Antibody Fv variants against the HTH-type transcriptional regulator CdhR

Target sequence: MSPAADEDRLRDLAALRKVRDRIDRDYAQPLDVEALAAGVHMSAGHLSRQFKLVYGEPPYSYLMTRRIERAMALLRRGDVSVTEACFAVGFQSLGTFSTRFSELVGVSPSRYRADPGLGPGVPSWIEKQATRPIRNREAPTEPPA

Starting Fv, with heavy chain (HC) and light chain (LC) each numbered sequentially: VH: EVQLQQSGPELVQPGASVKISCKTSGYNFTDYAMHWVKQSHGKSLEWIGGIWPSPDKISYKQSFKDKATLTVDKSSSTAYMELNSLTSEDSAVYYCATRSLLYWGQGTLVTVSA VL: DILLTQSPAILSVSPGERVSFSCRASQSVDIDLHWFQQRINGSPRLLIEYASKSLSGIPSRFSGSGSGTDFTLTINSVESEDIADYYCQQGSNLPLTFGSGTKLEIK

Co-folded model of the target and the binder:
Amino acid sequence: MSPAADEDRLRDLAALRKVRDRIDRDYAQPLDVEALAAGVHMSAGHLSRQFKLVYGEPPYSYLMTRRIERAMALLRRGDVSVTEACFAVGFQSLGTFSTRFSELVGVSPSRYRADPGLGPGVPSWIEKQATRPIRNREAPTEPPA
Amino acid sequence: EVQLQQSGPELVQPGASVKISCKTSGYNFTDYAMHWVKQSHGKSLEWIGGIWPSPDKISYKQSFKDKATLTVDKSSSTAYMELNSLTSEDSAVYYCATRSLLYWGQGTLVTVSA
Amino acid sequence: DILLTQSPAILSVSPGERVSFSCRASQSVDIDLHWFQQRINGSPRLLIEYASKSLSGIPSRFSGSGSGTDFTLTINSVESEDIADYYCQQGSNLPLTFGSGTKLEIK
Repeated sequence: MSPAADEDRLRDLAALRKVRDRIDRDYAQPLDVEALAAGVHMSAGHLSRQFKLVYGEPPYSYLMTRRIERAMALLRRGDVSVTEACFAVGFQSLGTFSTRFSELVGVSPSRYRADPGLGPGVPSWIEKQATRPIRNREAPTEPPA
Repeated sequence: EVQLQQSGPELVQPGASVKISCKTSGYNFTDYAMHWVKQSHGKSLEWIGGIWPSPDKISYKQSFKDKATLTVDKSSSTAYMELNSLTSEDSAVYYCATRSLLYWGQGTLVTVSA
Repeated sequence: DILLTQSPAILSVSPGERVSFSCRASQSVDIDLHWFQQRINGSPRLLIEYASKSLSGIPSRFSGSGSGTDFTLTINSVESEDIADYYCQQGSNLPLTFGSGTKLEIK
């Protein structure tokens, strides 16, 4: 790469790190991808593609994973309700929160609150769930029972 | 020990406003939501709304959205509910409750004379 | 809004009897259903959270069961101090809602 292209790539990587750090700090606040991209001199589309290449998921998906991880920690405390966890991590709707939580964690927020042992610890990112047992490399050599 | 102390009873005329206080102690006020609940005489409990201190969210039951205003004063660990444009239908006992509705205030009787 | 229907409106029993309170939700609330006791002139008191989980300090004669839409609170041997109104409450959806209540009377 030319010296100018190297310098541009380094600026992009620094910009992506700033966006990640902003999401990690402010996960409970609404995400505005256009505003985040403008703040680092990128289009929203460019930010999303580059963020996915570097961090493995687009910014919105990264935000949802952070929110659900924090919600699990809150619910494990045993002294906060599902509504408290939901709003504390930045969801605006209990219905959306419950759906996303169940998709990522495998149990409802209320069941997890009542018995945290029912869910996995911290779920892996949603892409890992998409690569579940239908992959040829991981497919069992034996038929399902 | 967690305590929620509400302001005393109110006797008011139709069209007036009232502001009920709920002073808290014995827990970290900003860690938990404060809920407000109405109970008309001889009737069930009705959730008015809640104020979640992180990230400063307020949610109202739709029927109370233009009736009630929820606020907090973090420096005094006190929650407030203001009821405006009072009618006889607003006569009730009003409760504050926190920590997943585990701790309740003693209730504040509001009587709107017709 | 999720409607919680409690039945019966009044239960009248003798001391020592087993009594059950019914709560039915208009749509599934999973296990996000909670039970409260309210004695005359008192504030509501949380007895059971998440359908079946008793709070600290609640007498062991109180138990809860159910999931989805049908829930039951049971007192396995009623005592005179149990005279109160009993409410179910769901936390699955906003607005939070309460049932209409069941009054427990002792004969």

All structures here are predicted, and each reported effect rests on a computed assessment of the interface, not a measurement.

1. HC Tyr32 (CDR-H1) hydrogen-bonds to target Arg77 and Asp79 and rests against Val80, while LC Asp32 (CDR-L1) touches target Ser110. Are HC Y32D and LC D32E tolerated together? Result: No, predicted affinity falls sharply. No reliable binding mode emerges. Trading a ring for a carboxylate near target Asp79 may be costly, but either replacement could be responsible.

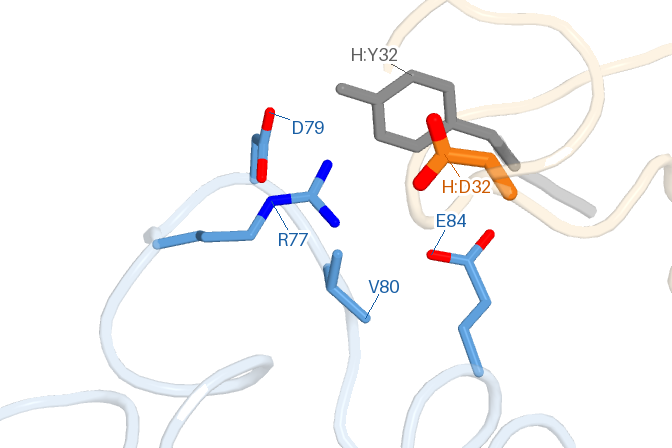
HC Y32D near target Arg77, Asp79, Val80 and Glu84, with the old side chain gray, the new one orange and the target blue. Only one of the repeated predictions is pictured each time, with dashes for its possible hydrogen bonds; only those that persist from model to model count as bonds in the text.

2. LC Tyr50 (CDR-L2) lies against target Val82, Ser110, Arg113 and Ala114, and LC Leu94 (CDR-L3) against target Phe87 and Leu94. Would a variant with LC Y50W and L94I beat the parent sequence? Result: Probably not; it is predicted to fall far short. The model cannot place it confidently. Both replacements are conservative, so shape may matter at one or both sites.

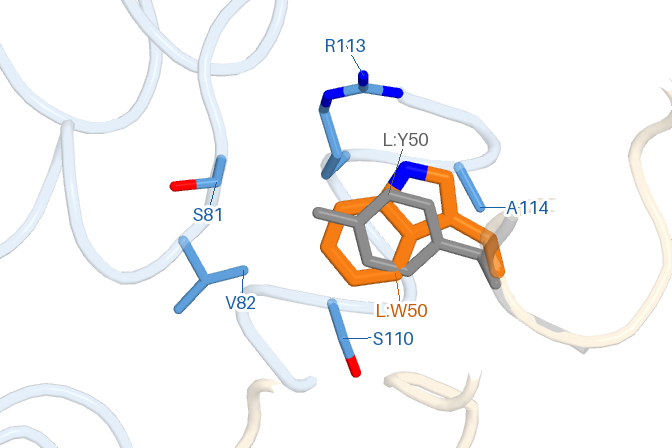
LC Y50W, overlaid on the parent pose, near target Val82, Ser110 and Arg113.

3. What would you expect from LC Y50E alone, which replaces the ring beside target Val82 and Arg113 with an acid? Result: Expect much weaker binding. No convincing pose is found. Glutamate could in principle pair with the arginine, but that apparently cannot substitute for tyrosine's broad packing surface.

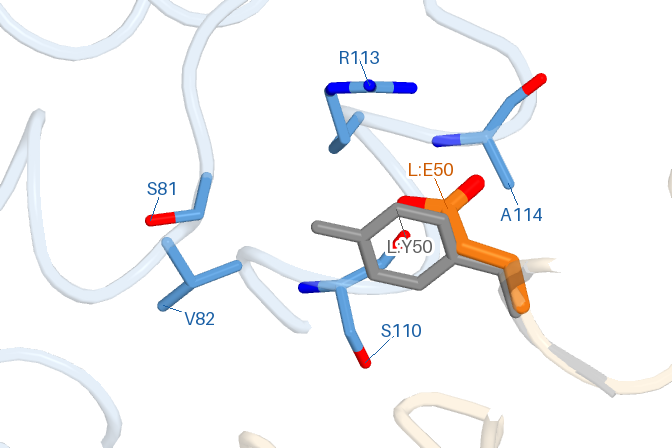
LC Y50E, overlaid on the parent pose, near target Val82, Ser110 and Arg113.

4. LC Glu49 (framework) forms a salt bridge with target Arg113, and LC Leu94 meets target Phe87 and Leu94. Is LC E49D with L94K better, worse or a tie? Result: Far worse, by prediction. The pose is uncertain. Aspartate may be too short for the bridge, or lysine's charge may suit the nonpolar patch poorly.

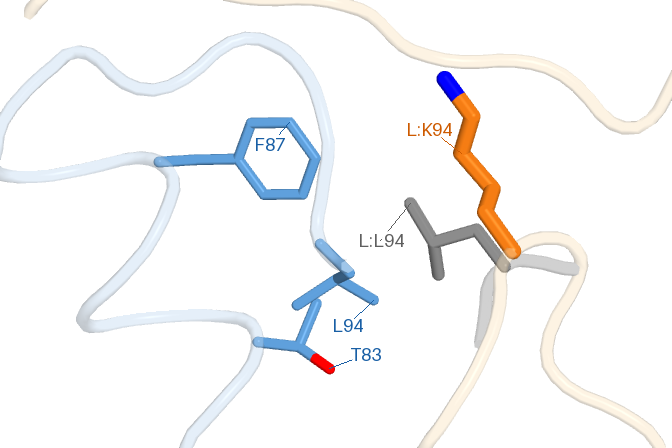
LC L94K near target Thr83, Phe87 and Leu94.

5. In CDR-H2, HC Pro55 touches target Ala88, while HC Lys57 leans on target Phe87 and hydrogen-bonds to Gln92. What is the effect of HC P55T with K57I? Result: Positive, in the model, and this becomes the parent sequence. Thr55 makes no consistent contact here and Ile57 only grazes Phe87, so the contacts do not explain the gain.

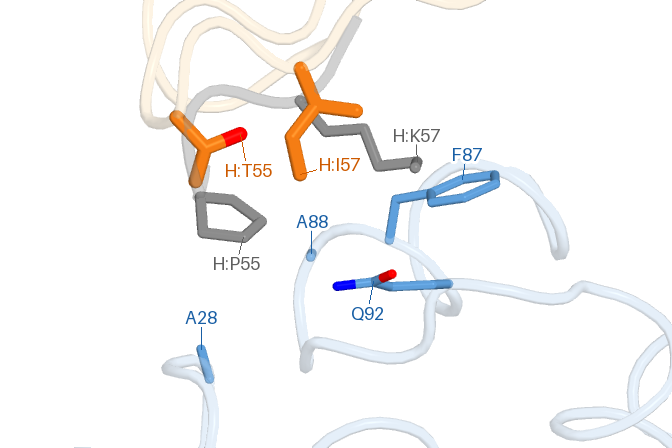
HC P55T and K57I near target Phe87, Ala88 and Gln92.

6. HC Arg99 (CDR-H3) forms a salt bridge with target Asp79. Can I order HC R99Q without worrying about losing binding? Result: Yes, predicted binding holds about steady, though the parent keeps its arginine. Glutamine merely brushes target Asp79 and Glu84, which suggests the bridge adds little.

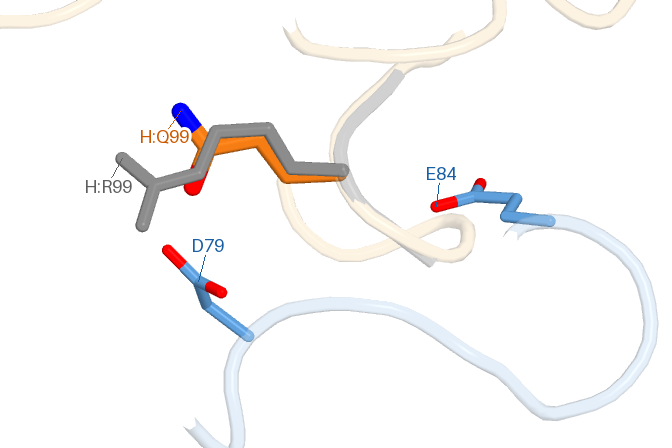
HC R99Q near target Asp79 and Glu84, with the parent overlaid on the new pose.

7. HC Ser100 (CDR-H3) hydrogen-bonds to the target's Ser81 backbone and, through both side chain and backbone, to Glu84. Is HC S100G tolerated? Result: Yes, predicted affinity even improves, and the replacement is carried forward. Only the backbone bond to Glu84 remains. Glycine may let the loop settle more comfortably against that helix residue.

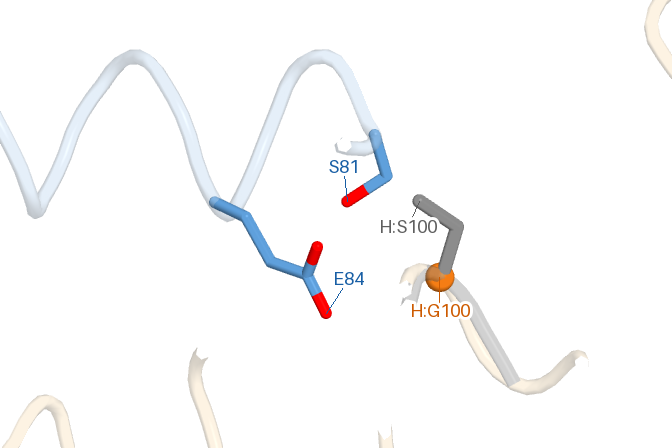
HC S100G near target Ser81 and Glu84, with the parent overlaid on the new pose.

8. HC Arg99 pairs with target Asp79, and LC Tyr50 now adds a hydrogen bond with the target's Val82 backbone to its packing. Would HC R99Q with LC Y50F beat the parent sequence? Result: Probably not; modelled binding is far weaker. Gln99 again makes scant contact, while Phe50 keeps the packing but loses the bond. Since R99Q was neutral earlier, the missing hydroxyl is the likelier cause.

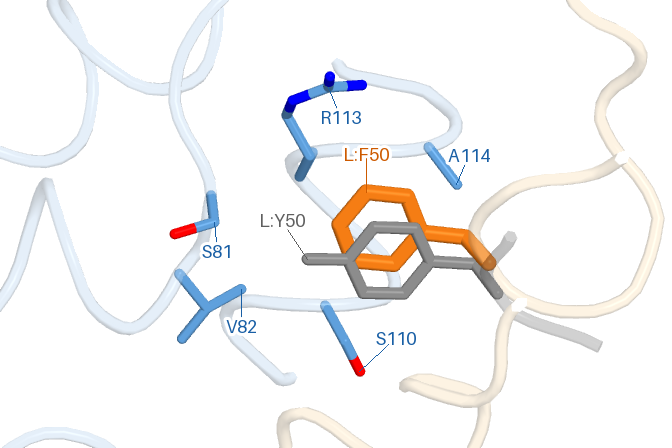
LC Y50F near target Ser81, Val82, Ser110 and Arg113.

9. LC Tyr50 bonds to target Val82, whereas LC Gly91 (CDR-L3) only skims target Thr83 and Leu94. What would you expect from LC Y50A with G91Y? Result: Expect much weaker binding. Ala50 loses steady contact, and Tyr91 reaches Val82 and hydrogen-bonds to target Ser110. The pose shifts, breaking HC contacts with target Asp79, Glu84 and Ala88. A tyrosine supplied from another loop apparently cannot stand in for Tyr50.

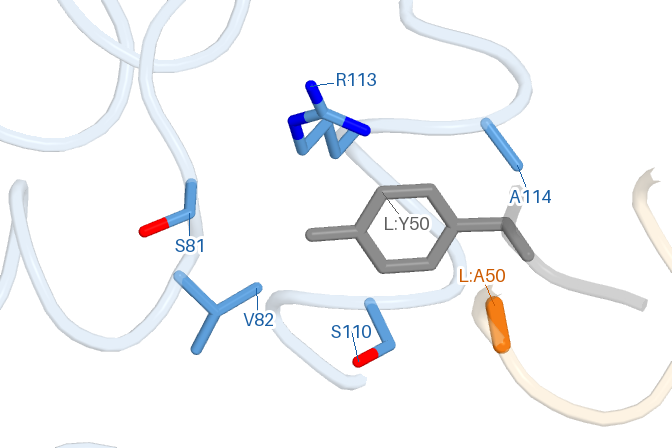
LC Y50A near target Val82, Ser110, Arg113 and Ala114.

10. LC Leu96 (CDR-L3) lightly touches target Thr83. Is LC L96R better, worse or a tie? Result: Worse, as predicted by the model. Arginine hydrogen-bonds to Thr83, and LC Asp32 takes over the bond to target Ser110 from LC Asp30. The added bond may not repay the cost of fitting a larger side chain here.

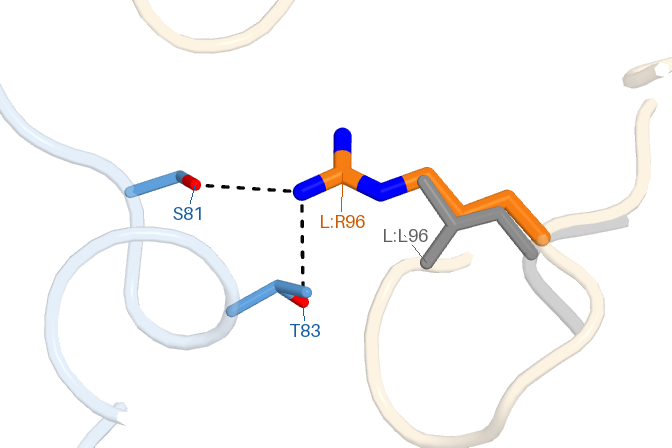
LC L96R near target Ser81 and Thr83.

11. HC Trp52 (CDR-H2) rests on target Phe87, and LC Ser92 (CDR-L3) grazes target Leu94. What is the effect of HC W52F with LC S92N? Result: Positive, computationally, and both join the parent sequence. Phe52 contacts Phe87 and Ala88, HC Ile57 gains packing against target Gln92, and Asn92 stays peripheral. The smaller ring may fit this helix better, though neither replacement is tested alone.

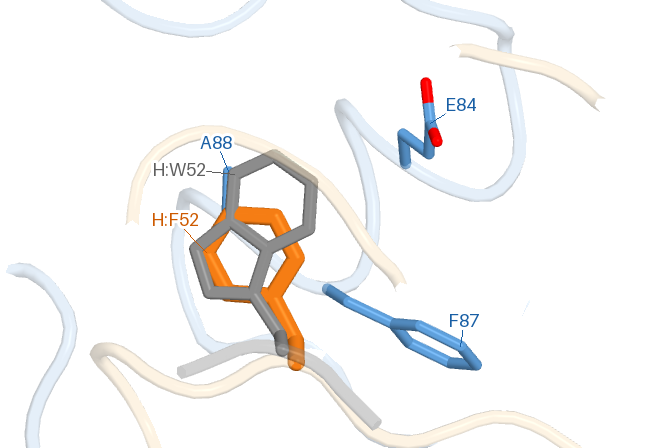
HC W52F near target Glu84, Phe87 and Ala88.

12. HC Thr98 (CDR-H3) has slight contact with target Glu84, and LC Asp32 sits against target Ser110. Can I safely order HC T98R with LC D32M? Result: No, predicted binding drops steeply. No dependable pose remains to show why, although either longer side chain could crowd the interface.

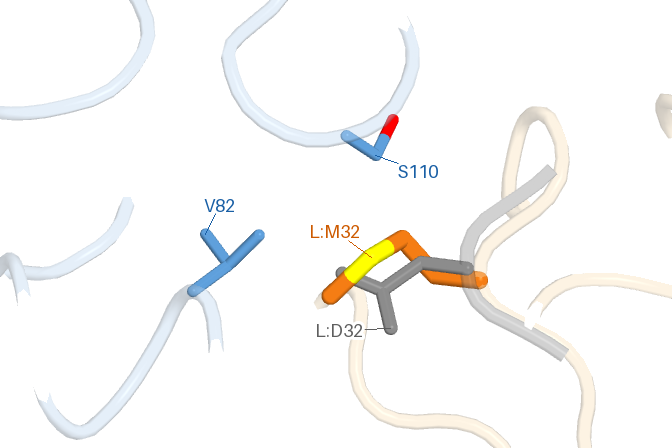
LC D32M near target Val82 and Ser110.

13. LC Asp32 touches target Ser110, and LC Lys53 (CDR-L2) sits near the similarly charged target Arg113. Are LC D32G and K53D tolerated? Result: No, much of the predicted affinity is lost. Gly32 barely reaches Ser110, and Asp53 brushes target Ala114 without bridging to Arg113. LC Asp30 loses its Ser110 bond, while CDR-H3 picks up target Arg137 and Pro140. A weaker hold on Ser110 may outweigh any relief of repulsion.

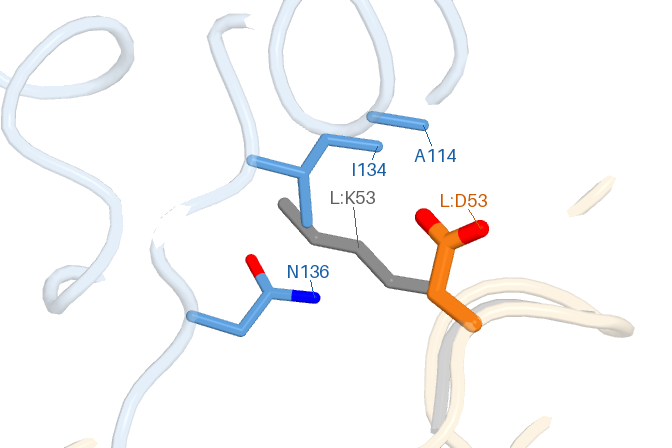
LC K53D near target Ala114, Ile134 and Asn136, with the parent overlaid on the new pose.

14. LC Tyr50 bonds to the target's Val82 backbone, and LC Leu94 lies on target Phe87 and Leu94. Would LC Y50F with L94K beat the parent sequence? Result: Probably not; the prediction puts it far behind. The binder has no well-defined placement. Both replacements appeared in earlier poor variants, and the lost hydroxyl, the added charge or both may be at fault.

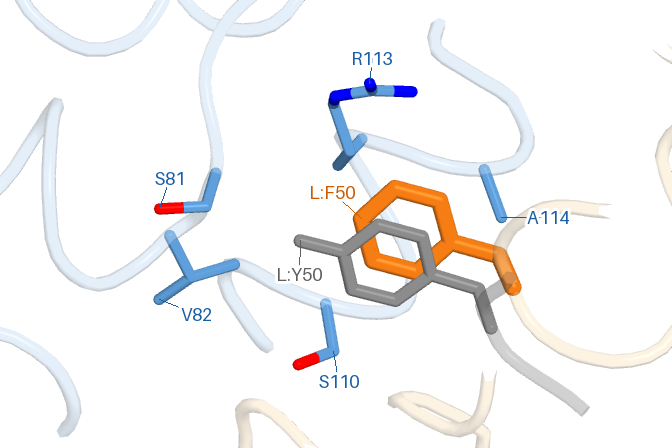
LC Y50F near target Val82, Ser110 and Arg113.

15. HC Tyr32 hydrogen-bonds to target Arg77 and Asp79, and LC Tyr50 to target Val82. What would you expect from HC Y32I with LC Y50H? Result: Expect far weaker binding. The model settles on no trustworthy pose. Isoleucine's side chain cannot hydrogen-bond and histidine has a shorter reach than tyrosine, so both sites may suffer.

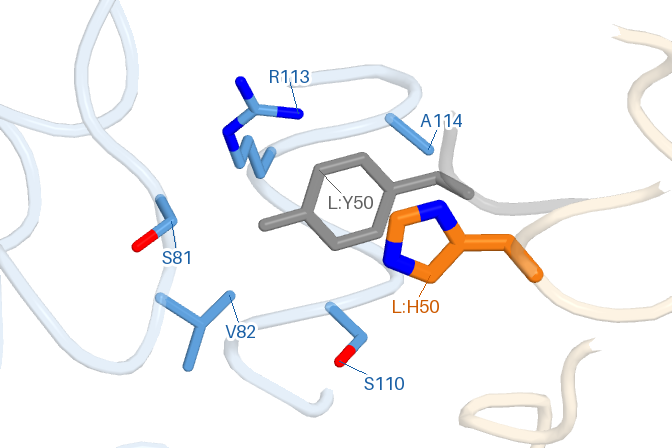
LC Y50H near target Val82, Ser110 and Arg113.

16. LC Asp32 and Tyr50 both touch target Ser110, with Tyr50 also covering Val82 and Arg113. Is LC D32Q with Y50D better, worse or a tie? Result: Far worse, in the model. Gln32 contacts Val82 and Ser110, and Asp50 forms a salt bridge with Arg113, while LC Asp30 stops packing against target Arg111. The new ion pair seems a poor exchange for the ring and its backbone bond.

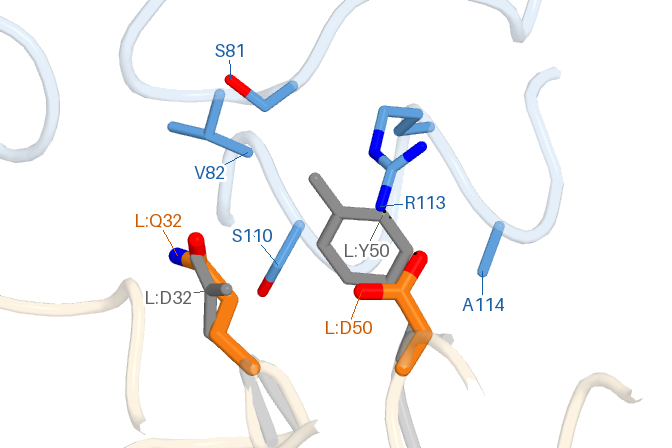
LC Y50D and D32Q near target Val82, Ser110 and Arg113.

17. LC Asp32 rests on target Ser110, and LC Leu96 just reaches target Thr83. What is the effect of LC D32E with L96F? Result: Negative, by prediction. Glu32 hydrogen-bonds to Ser110 and Phe96 presses on Thr83, but the pose moves. LC Asp30 loses its Ser110 bond, and HC Thr55 and Ile57 lose contacts with target Phe87 and Gly90, respectively. Extra bulk may push the binder out of register.

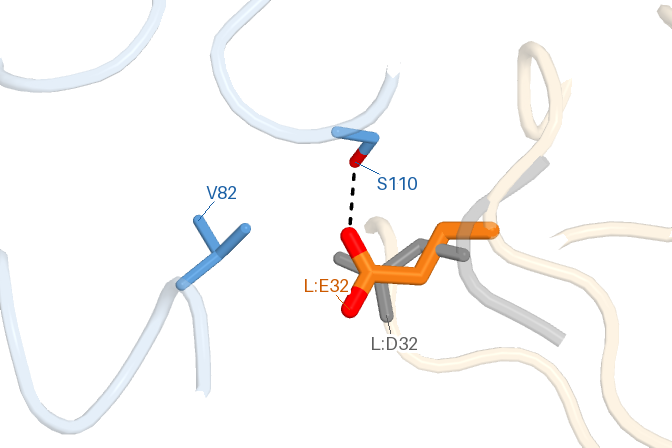
LC D32E near target Val82 and Ser110.

The best design is variant 11, carrying HC W52F, P55T, K57I and S100G plus LC S92N. It is predicted to bind far better than the starting Fv, with moderate confidence in the modelled interface.

Final sequence: VH: EVQLQQSGPELVQPGASVKISCKTSGYNFTDYAMHWVKQSHGKSLEWIGGIFPSTDIISYKQSFKDKATLTVDKSSSTAYMELNSLTSEDSAVYYCATRGLLYWGQGTLVTVSA VL: DILLTQSPAILSVSPGERVSFSCRASQSVDIDLHWFQQRINGSPRLLIEYASKSLSGIPSRFSGSGSGTDFTLTINSVESEDIADYYCQQGNNLPLTFGSGTKLEIK

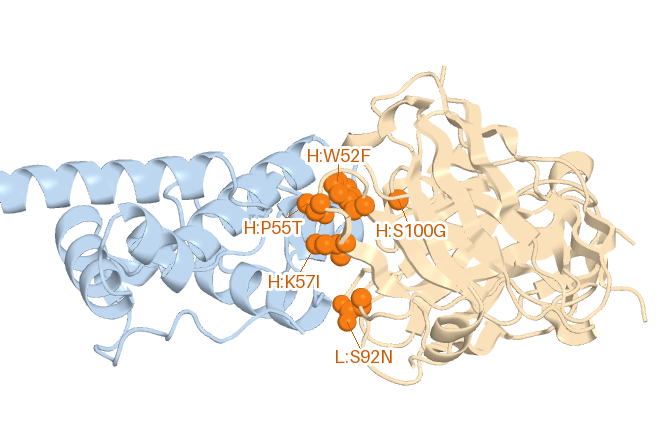
The final complex, with the target pale blue, the binder pale orange and side chains that differ from the start as orange spheres.

The predictions most clearly favor tyrosine at LC 50, its ring against target Val82, Ser110 and Arg113 and its hydroxyl bonded to the Val82 backbone. Every variant that replaces it fares far worse, although only Y50E is tested alone. Around it, the best design keeps acidic LC Asp30 at target Ser108, Ser110 and Arg111, and LC Glu49 at Arg113. The predictions also favor keeping HC Tyr32 at target Arg77 and Asp79, short LC Asp32 at Ser110, and nonpolar LC Leu94 at Phe87 and Leu94, though that evidence comes only from paired replacements.

The modelled gains center on the target's Glu84 to Ala88 stretch. It suits glycine at HC 100, bonding through its backbone, and uncharged CDR-H2 residues: Phe52, Thr55 (bonded to the Phe87 backbone in the final model) and Ile57. The HC Arg99 salt bridge appears dispensable. The predictions disfavor larger side chains at LC 96, acids in place of either tyrosine, and new contacts that come at the cost of the existing pose or the bond from LC Asp30 to target Ser110.